Binder variants against a Burkholderia DUF4276 family protein

The site on this DUF4276 family protein from Burkholderia posed a mixed chemical problem: a binder had to cover a largely nonpolar helix face and a neighbouring strand, both bordered by lysine and arginine side chains. All structures were computed, and each mutation's effect on binding was likewise calculated rather than measured.

Target sequence: MYIVITEDQTDFDAIKIIIRRLAGNPNLTVKGRGLGGAGEIKNKGAAIITAFVSNETKGCIVVRDCDGRDSEGKFRSLKSDVFDKIDFKQKPPYCIVLPKHELEAWYLADIGCVTNVWPQWRPTEKYNQPESIENAKEELFKISRVKKLQPRYATSDGASIAKYLDLSTVRRKCPSFEPLHILITRSEGNV

Starting minibinder, 85 residues: MSALQKRVGRELDKELLKLQKRARKEGLSFQEIEAEAEKIAKAVAKLFGVELKNKAVTVKGHVWVVIWTQLPNSFRLLLSVMQIT

Modelled complex:
């Protein structure tokens, strides 16, 4: 069982699918939720994790966007505000996942997979360093748009994309993915 | 969340704020706070016809109450999380 806290529900839904895929277990229990932003993670995260931790907890994962800013400072702040507040007897193995700008960078890393969600969308774009994109979400909206219509992509589609992502490609292109990969593969004993 | 779940969350917050004020004024123990939180969860559950679970925990010397509903596939939907002390 894993505890996951994200800034919003759409990120949580996508992360849940990715964890289940990394673990090779589509029925893996994932507890937690998307919160109302970074402030709620800071204020409530320790209490939520403490309430949900059990002998069956294999890991705890906090996901927050960096907005292109100091990831080391945000790592230390989240560690201090959330995990360092938890009694060490109840503290599970954990990681902090910090997409440099936005979680959508992981989707851009394997953008071709969107054809599995939208068969008529066959993107030709290639993103070798997707975490260098200042606004990955806007880039994804832009390339998903047919002429002047509404974008095909909405943030609620992240879970659908997460089903088809090549996770080895995401790991290779997105340094922010590595802590999640390590936590799940160590905890599950799989590669 | 559904409109019902949001209404339940607001009612839980209202009652937990009353417990918070009382706990701070009267110096309620962890066990007293947990018992009162359970009474609140049961009363709100009955009022809205929902199932609620609750837990009190200590974080850095402060007592917190967490109230949630159990959803299918082992999901827990958090409805209220409040520092009481």
């Amino acid at each position: 069982m894993y505890i996951v806290i994200t800034e919003d529900q759409t990120d949580f839904d996508a992360i849940k699918i990715i964890i289940r895929r990394l673990a090779g277990n589509p029925n893996l229990t994932v507890k937690g939720r998307g919160l109302g932003g970074a402030g709620e993670i800071k204020n409530k995260g320790a209490a939520i994790i403490t309430a949900f931790v059990s002998n069956e907890t294999k890991g705890c994962i906090v996901v927050r966007d960096c907005d292109g800013r100091d990831s080391e400072g945000k790592f230390r702040s989240l560690k201090s505000d959330v995990f360092d507040k938890i009694d060490f007897k109840q503290k599970p193995p954990y990681c902090i996942v910090l997409p440099k700008h936005e979680l959508e960078a992981w989707y851009l890393a394997d953008i071709g997979c969107v054809t599995n969600v939208w068969p008529q969308w066959r993107p030709t774009e290639k993103y070798n360093q997707p975490e260098s994109i200042e606004n990955a979400k806007e880039e994804l909206f832009k390339i998903s748009r047919v002429k002047k219509l509404q974008p095909r992509y909405a943030t609620s589609d992240g879970a659908s994309i997460a089903k088809y992502l090549d996770l080895s490609t995401v790991r290779r292109k997105c340094p922010s993915f590595e802590p999640l990969h390590i936590l799940i593969t160590r905890s599950e004993g799989n590669v | 969340m559904s409109a019902l779940q949001k209404r339940v969350g607001r009612e839980l917050d209202k009652e937990l704020l009353k417990l918070q004020k009382r706990a701070r004024k009267e110096g309620l123990s962890f066990q007293e706070i947990e018992a009162e939180a359970e009474k609140i969860a049961k009363a709100v559950a009955k009022l809205f016809g929902v199932e609620l679970k609750n837990k009190a925990v200590t974080v850095k010397g402060h007592v917190w109450v967490v109230i949630w509903t159990q959803l299918p596939n082992s999901f827990r939907l958090l409805l209220s999380v409040m520092q009481i002390t």

The binder met the target mainly through three strands. Each design was made from, and compared with, the current lead, initially this starting sequence.

Design 1. K60M likely made the binder bind far more loosely than the current lead. Lys60, in a binder loop, had rested against target Lys85. Methionine kept a long side chain but removed its polar tip, and the variant could not be placed reliably on the target. The original contact did not explain so large a loss.

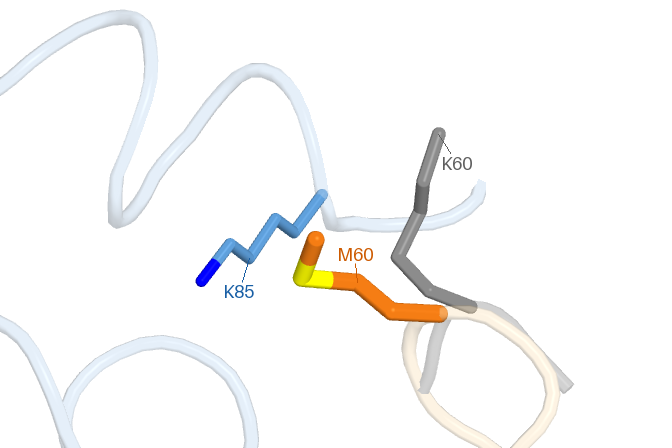
K60M laid onto the earlier pose, with the old side chain gray, the new one orange and target Lys85 blue. Only one of the repeated predictions is pictured each time, with dashes for its possible hydrogen bonds; the text counts only contacts that most of the models share.

Design 2. The model said V66W greatly weakened the interface. Val66, on the binder's second strand, had sat against Ala51 of the target helix, whereas tryptophan yielded no dependable binding arrangement. The indole was probably too large for the space between sheet and helix.

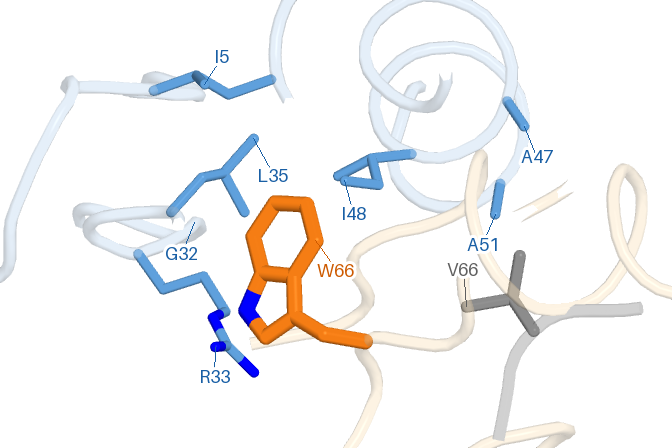
V66W laid onto the earlier pose, near target Ala47, Ile48 and Ala51.

Design 3. Predicted binding after V57M was sharply reduced. Val57, on the binder's first strand, had touched target Thr50 and Ala51; with methionine, the binder's position became uncertain. A short, branched residue that favors strands may have fitted this shallow surface better than a long, flexible one.

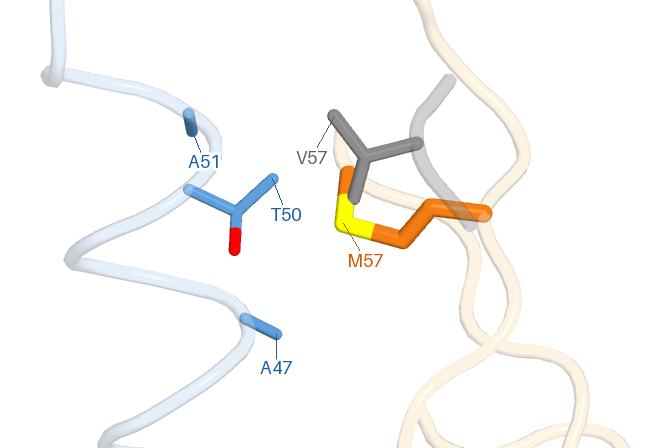
V57M beside target Ala47, Thr50 and Ala51.

Design 4. L78P likely made a far tighter binder, and it became the current lead. On the binder's third strand, Leu78 had contacted target Arg33, Ile48 and Phe52 and formed a backbone hydrogen bond to Arg33. Proline kept all of these and added target Gly32, while binder Val66 reached target Ala47 and binder Phe75 reached target Val30. Proline often disrupts strands, but here its compact ring may have let the surfaces settle closer.

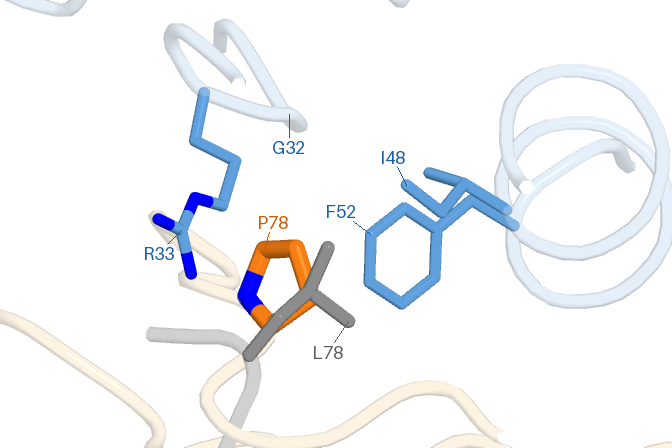
L78P among target Gly32, Arg33, Ile48 and Phe52.

Design 5. In the model, V59Y severely weakened the interface. Val59, on the binder's first strand, had nestled against target Ala46, Ala47 and Lys85. No trustworthy complex emerged with tyrosine, suggesting that this spot could not accommodate a large ring with a polar tip.

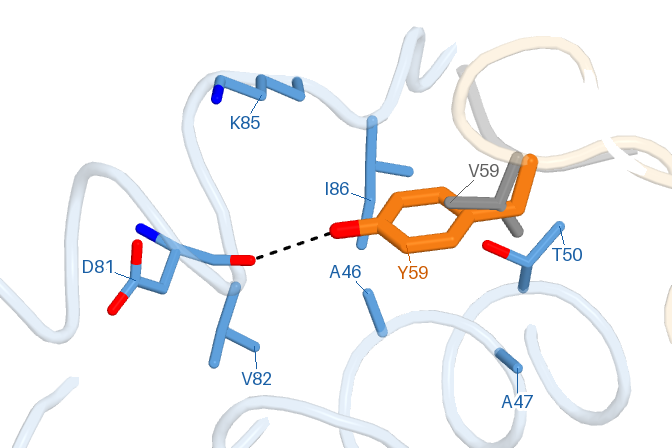
V59Y with nearby target residues, including Ala46, Ala47, Lys85 and Ile86.

Design 6. Computed binding after R76A was greatly improved, and the mutation joined L78P in the current lead. Arg76, on the binder's third strand, had lain against target Lys31 and Phe52, bringing its positive charge close to the lysine's. Alanine gave up Phe52, kept the Lys31 contact and the backbone pairing with target Gly32, and extended that pairing to Val30. Binder Asn73 gained a backbone hydrogen bond to target Arg20, while binder Ser74 bonded to the backbone of target Asn27 and touched Thr29. Relief of charge repulsion plausibly let the strands pair more fully.

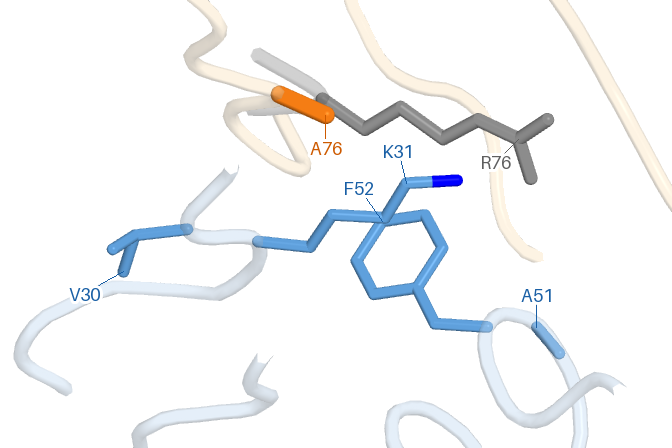
R76A beside target Val30, Lys31, Ala51 and Phe52.

Design 7. N73Y likely made the binder much looser on its target. Asn73, in a binder loop, had made the backbone hydrogen bond to target Arg20, and the tyrosine variant had no reliable placement. Asparagine readily adopts turn conformations, so altered loop shape or added bulk may have been responsible.

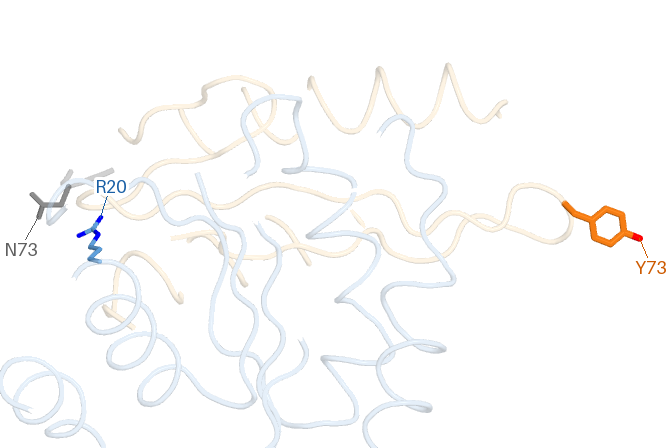
N73Y laid onto the earlier pose, beside target Arg20.

Design 8. The model indicated that P78W weakened the interface. Binder Pro78 had contacted target Gly32, Arg33 and Phe52; tryptophan instead lay against Gly34, Leu35 and Ile48, and the binder shifted. Binder Val66 reached target Phe52, and binder Pro72 and Asn73 formed hydrogen bonds to target Gln9 and Asp13, respectively, but the links to target Arg20, Asn27 and Thr29 disappeared. The bulky ring apparently forced a less favorable fit.

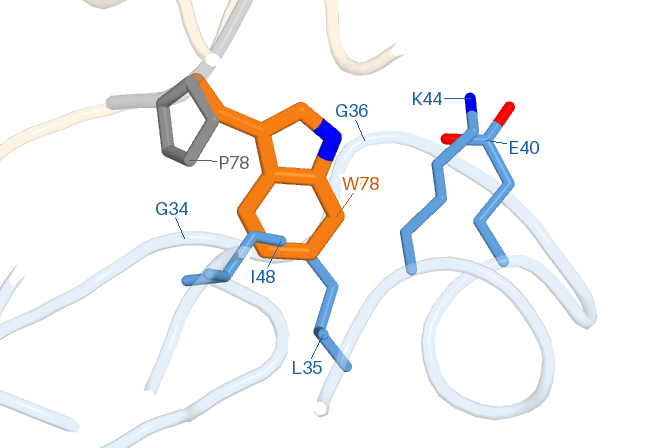
P78W with the old binder laid onto the new pose, near target Gly34, Leu35 and Ile48.

Design 9. Predicted binding after V66I was essentially unchanged, so the current lead kept valine. Both residues joined the binder's second strand to target Ala47 and Ala51. Given the earlier tryptophan result, the position seemed to have room for an extra carbon but not a large ring.

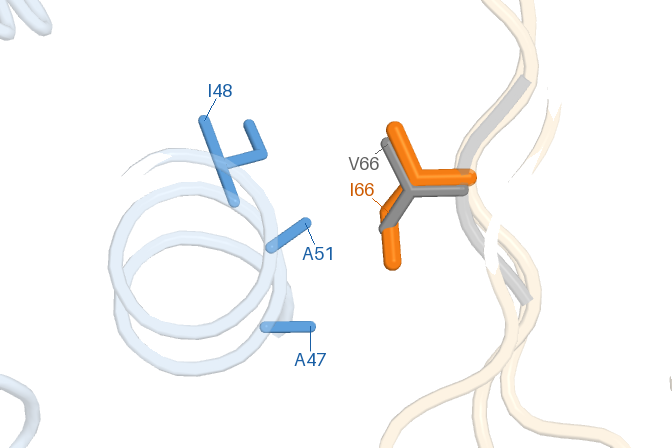
V66I against target Ala47, Ile48 and Ala51.

Design 10. V59N likely produced a far looser binder than the current lead. Where binder Val59 had fitted against target Ala46, Ala47 and Lys85, asparagine only grazed Ala46, Thr50, Lys85 and Ile86. Binder Ala76 gained target Phe52, but binder Val66 lost target Ala47, and binder Lys60 came near the like charge of target Lys85. Together with V59Y, this suggested a need for a side chain both compact and nonpolar.

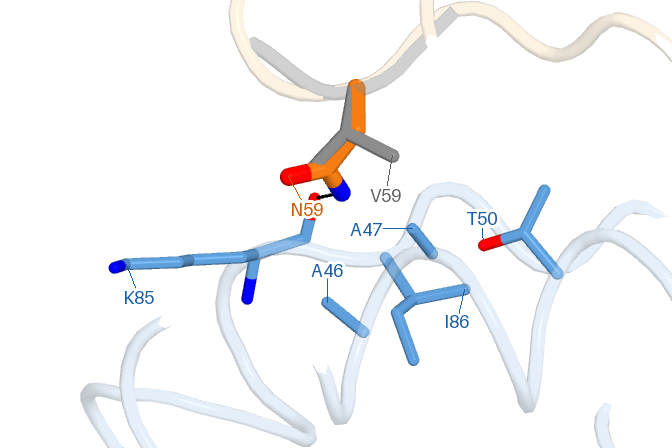
V59N near target Ala46, Ala47, Thr50, Lys85 and Ile86.

Design 11. The model said F75D strengthened the interface, and it was carried forward with L78P and R76A. In the current lead, Phe75 on the binder's third strand had leaned on target Phe12. Aspartate instead formed salt bridges with target Lys16 and Arg20, touched Val30 and hydrogen-bonded to its backbone. Binder Asn73 traded its bond to target Arg20 for contact with Asn27 and a backbone hydrogen bond to Thr29. Binder Ser74 lost its links to target Asn27 and Thr29, while binder Ala76 gained target Phe52. Complementing the basic patch probably outweighed the lost aromatic contact.

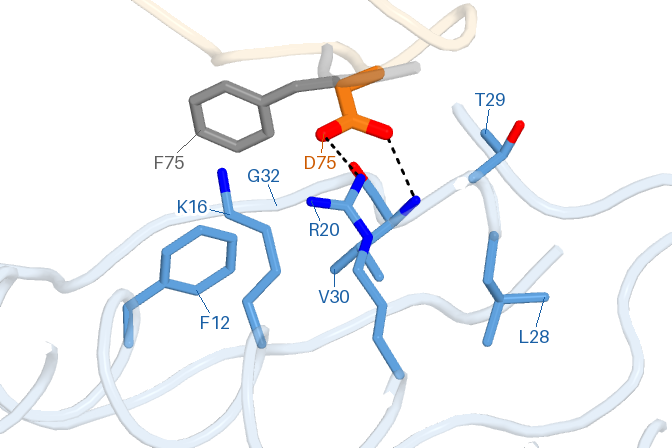
F75D among target Phe12, Lys16, Arg20 and Val30.

Design 12. Expected binding after K55L was about the same, and the mutation was not kept. Lys55, on the binder's first strand, had touched target Ala51 and hydrogen-bonded to its backbone. Leucine retained only the packing, so the bond either contributed little or was offset by nonpolar contact.

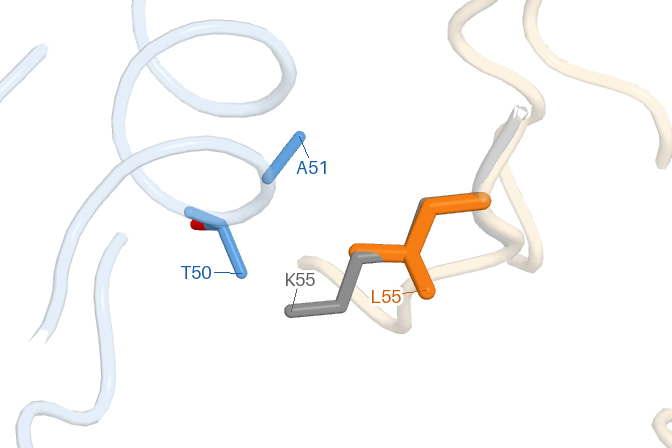
K55L beside target Thr50 and Ala51.

Design 13. L77F likely made the binder neither tighter nor looser, and leucine stayed. Leu77, on the binder's third strand, had lain along target Arg33. Phenylalanine preserved that contact and reached target Gln9, but placing a ring against this polar residue seemed to add little.

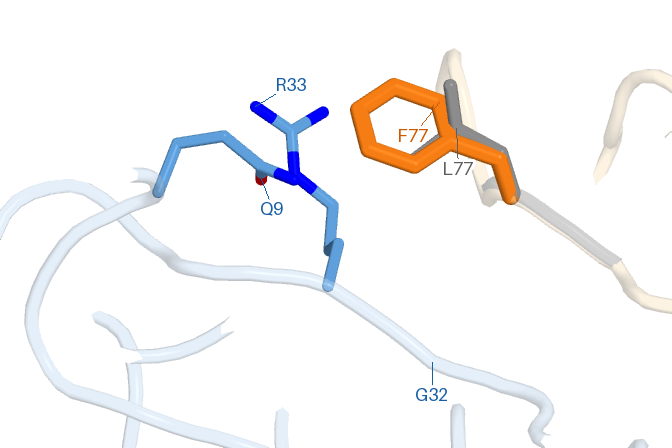
L77F near target Gln9, Gly32 and Arg33.

Design 14. According to the model, K60Q left the interface intact, and the current lead stood. Glutamine in this binder loop met target Lys85 as lysine had. The positive charge therefore appeared dispensable, while the contrast with methionine hinted that a polar tip mattered.

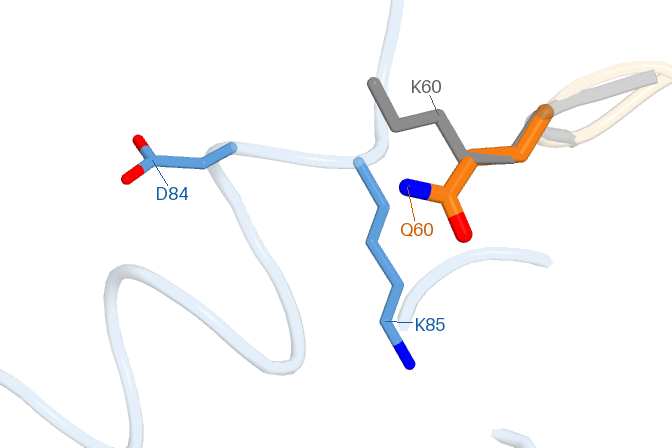
K60Q beside target Asp84 and Lys85.

Design 15. Computed binding after V81Y was roughly unchanged, so valine remained. Val81, on the binder's third strand, had contacted target Lys44 and Ile48. Tyrosine also reached target Arg33 and Leu35, but binder Val66 lost target Ala47, and the gain and loss may have cancelled.

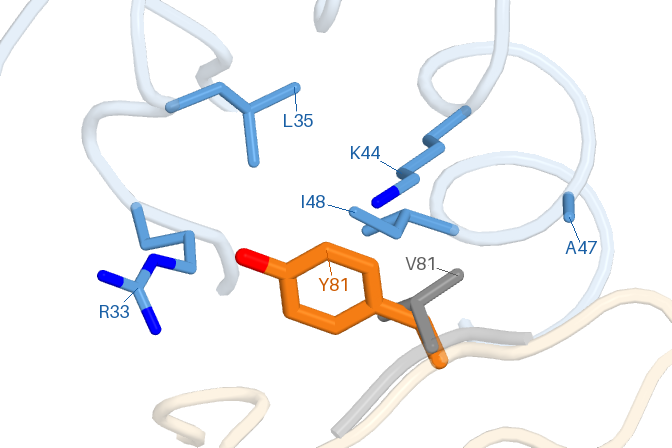
V81Y among target Arg33, Leu35, Lys44 and Ile48.

Design 16. M1I likely left binding no tighter or looser, and it was not adopted. Met1, at the binder's amino terminus, had only brushed target Gln9 and Arg33. Isoleucine made fuller contact with Gln9, apparently too peripheral a change to matter.

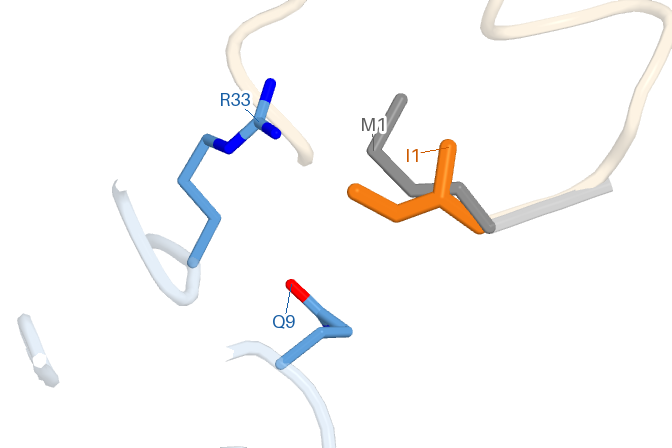
M1I near target Gln9 and Arg33.

Design 17. The model suggested that M82Y preserved the interface without improving it, so methionine stayed. Neither side chain at this position on the binder's third strand made persistent contact with the target, which probably explained the indifference.

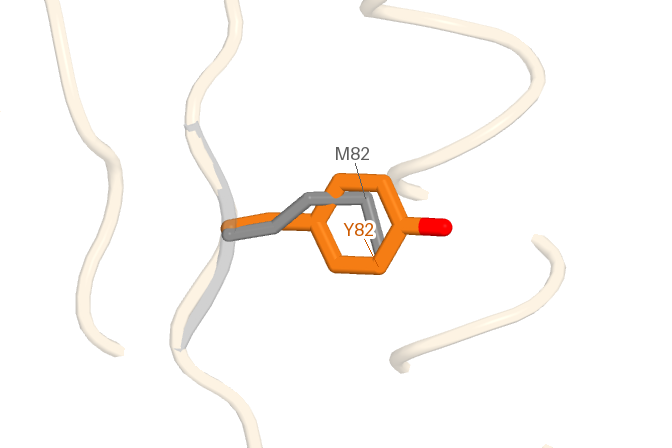
M82Y, with no target residue close enough to be drawn.

The best design overall carried F75D/R76A/L78P. It was predicted to bind far better than the start, and its interface was modelled with confidence.

Final sequence: MSALQKRVGRELDKELLKLQKRARKEGLSFQEIEAEAEKIAKAVAKLFGVELKNKAVTVKGHVWVVIWTQLPNSDALPLSVMQIT

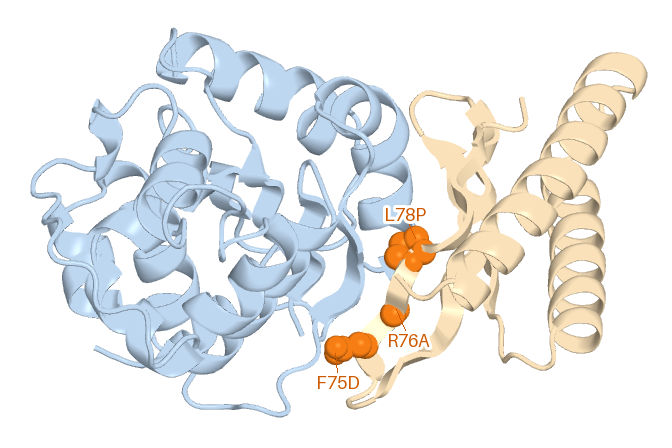
The final complex, with the target pale blue, the binder pale orange and the F75D/R76A/L78P side chains as orange spheres.

The predictions favored a binder whose third strand paired closely with the target strand around Gly32. That meant aspartate at binder position 75 to meet target Lys16 and Arg20, a small, uncharged residue at 76 beside target Lys31, and proline at 78 against target Gly32, Arg33, Ile48 and Phe52. In the preceding binder loop, asparagine was preferred to tyrosine at 73.

Over the target helix, the predictions favored compact, branched, nonpolar side chains: valine at binder positions 57 and 59, and valine or isoleucine at 66. Binder Trp64 and Trp68 also covered this helix, although neither was varied. Binder position 60 accepted lysine or glutamine, and the mutations tried at 1, 55, 77, 81 and 82 made little difference. The features to avoid in the binder, on these predictions, were a long, positively charged side chain at 76, large aromatics at 59, 66, 73 or 78, a polar residue at 59, and methionine at 57 or 60.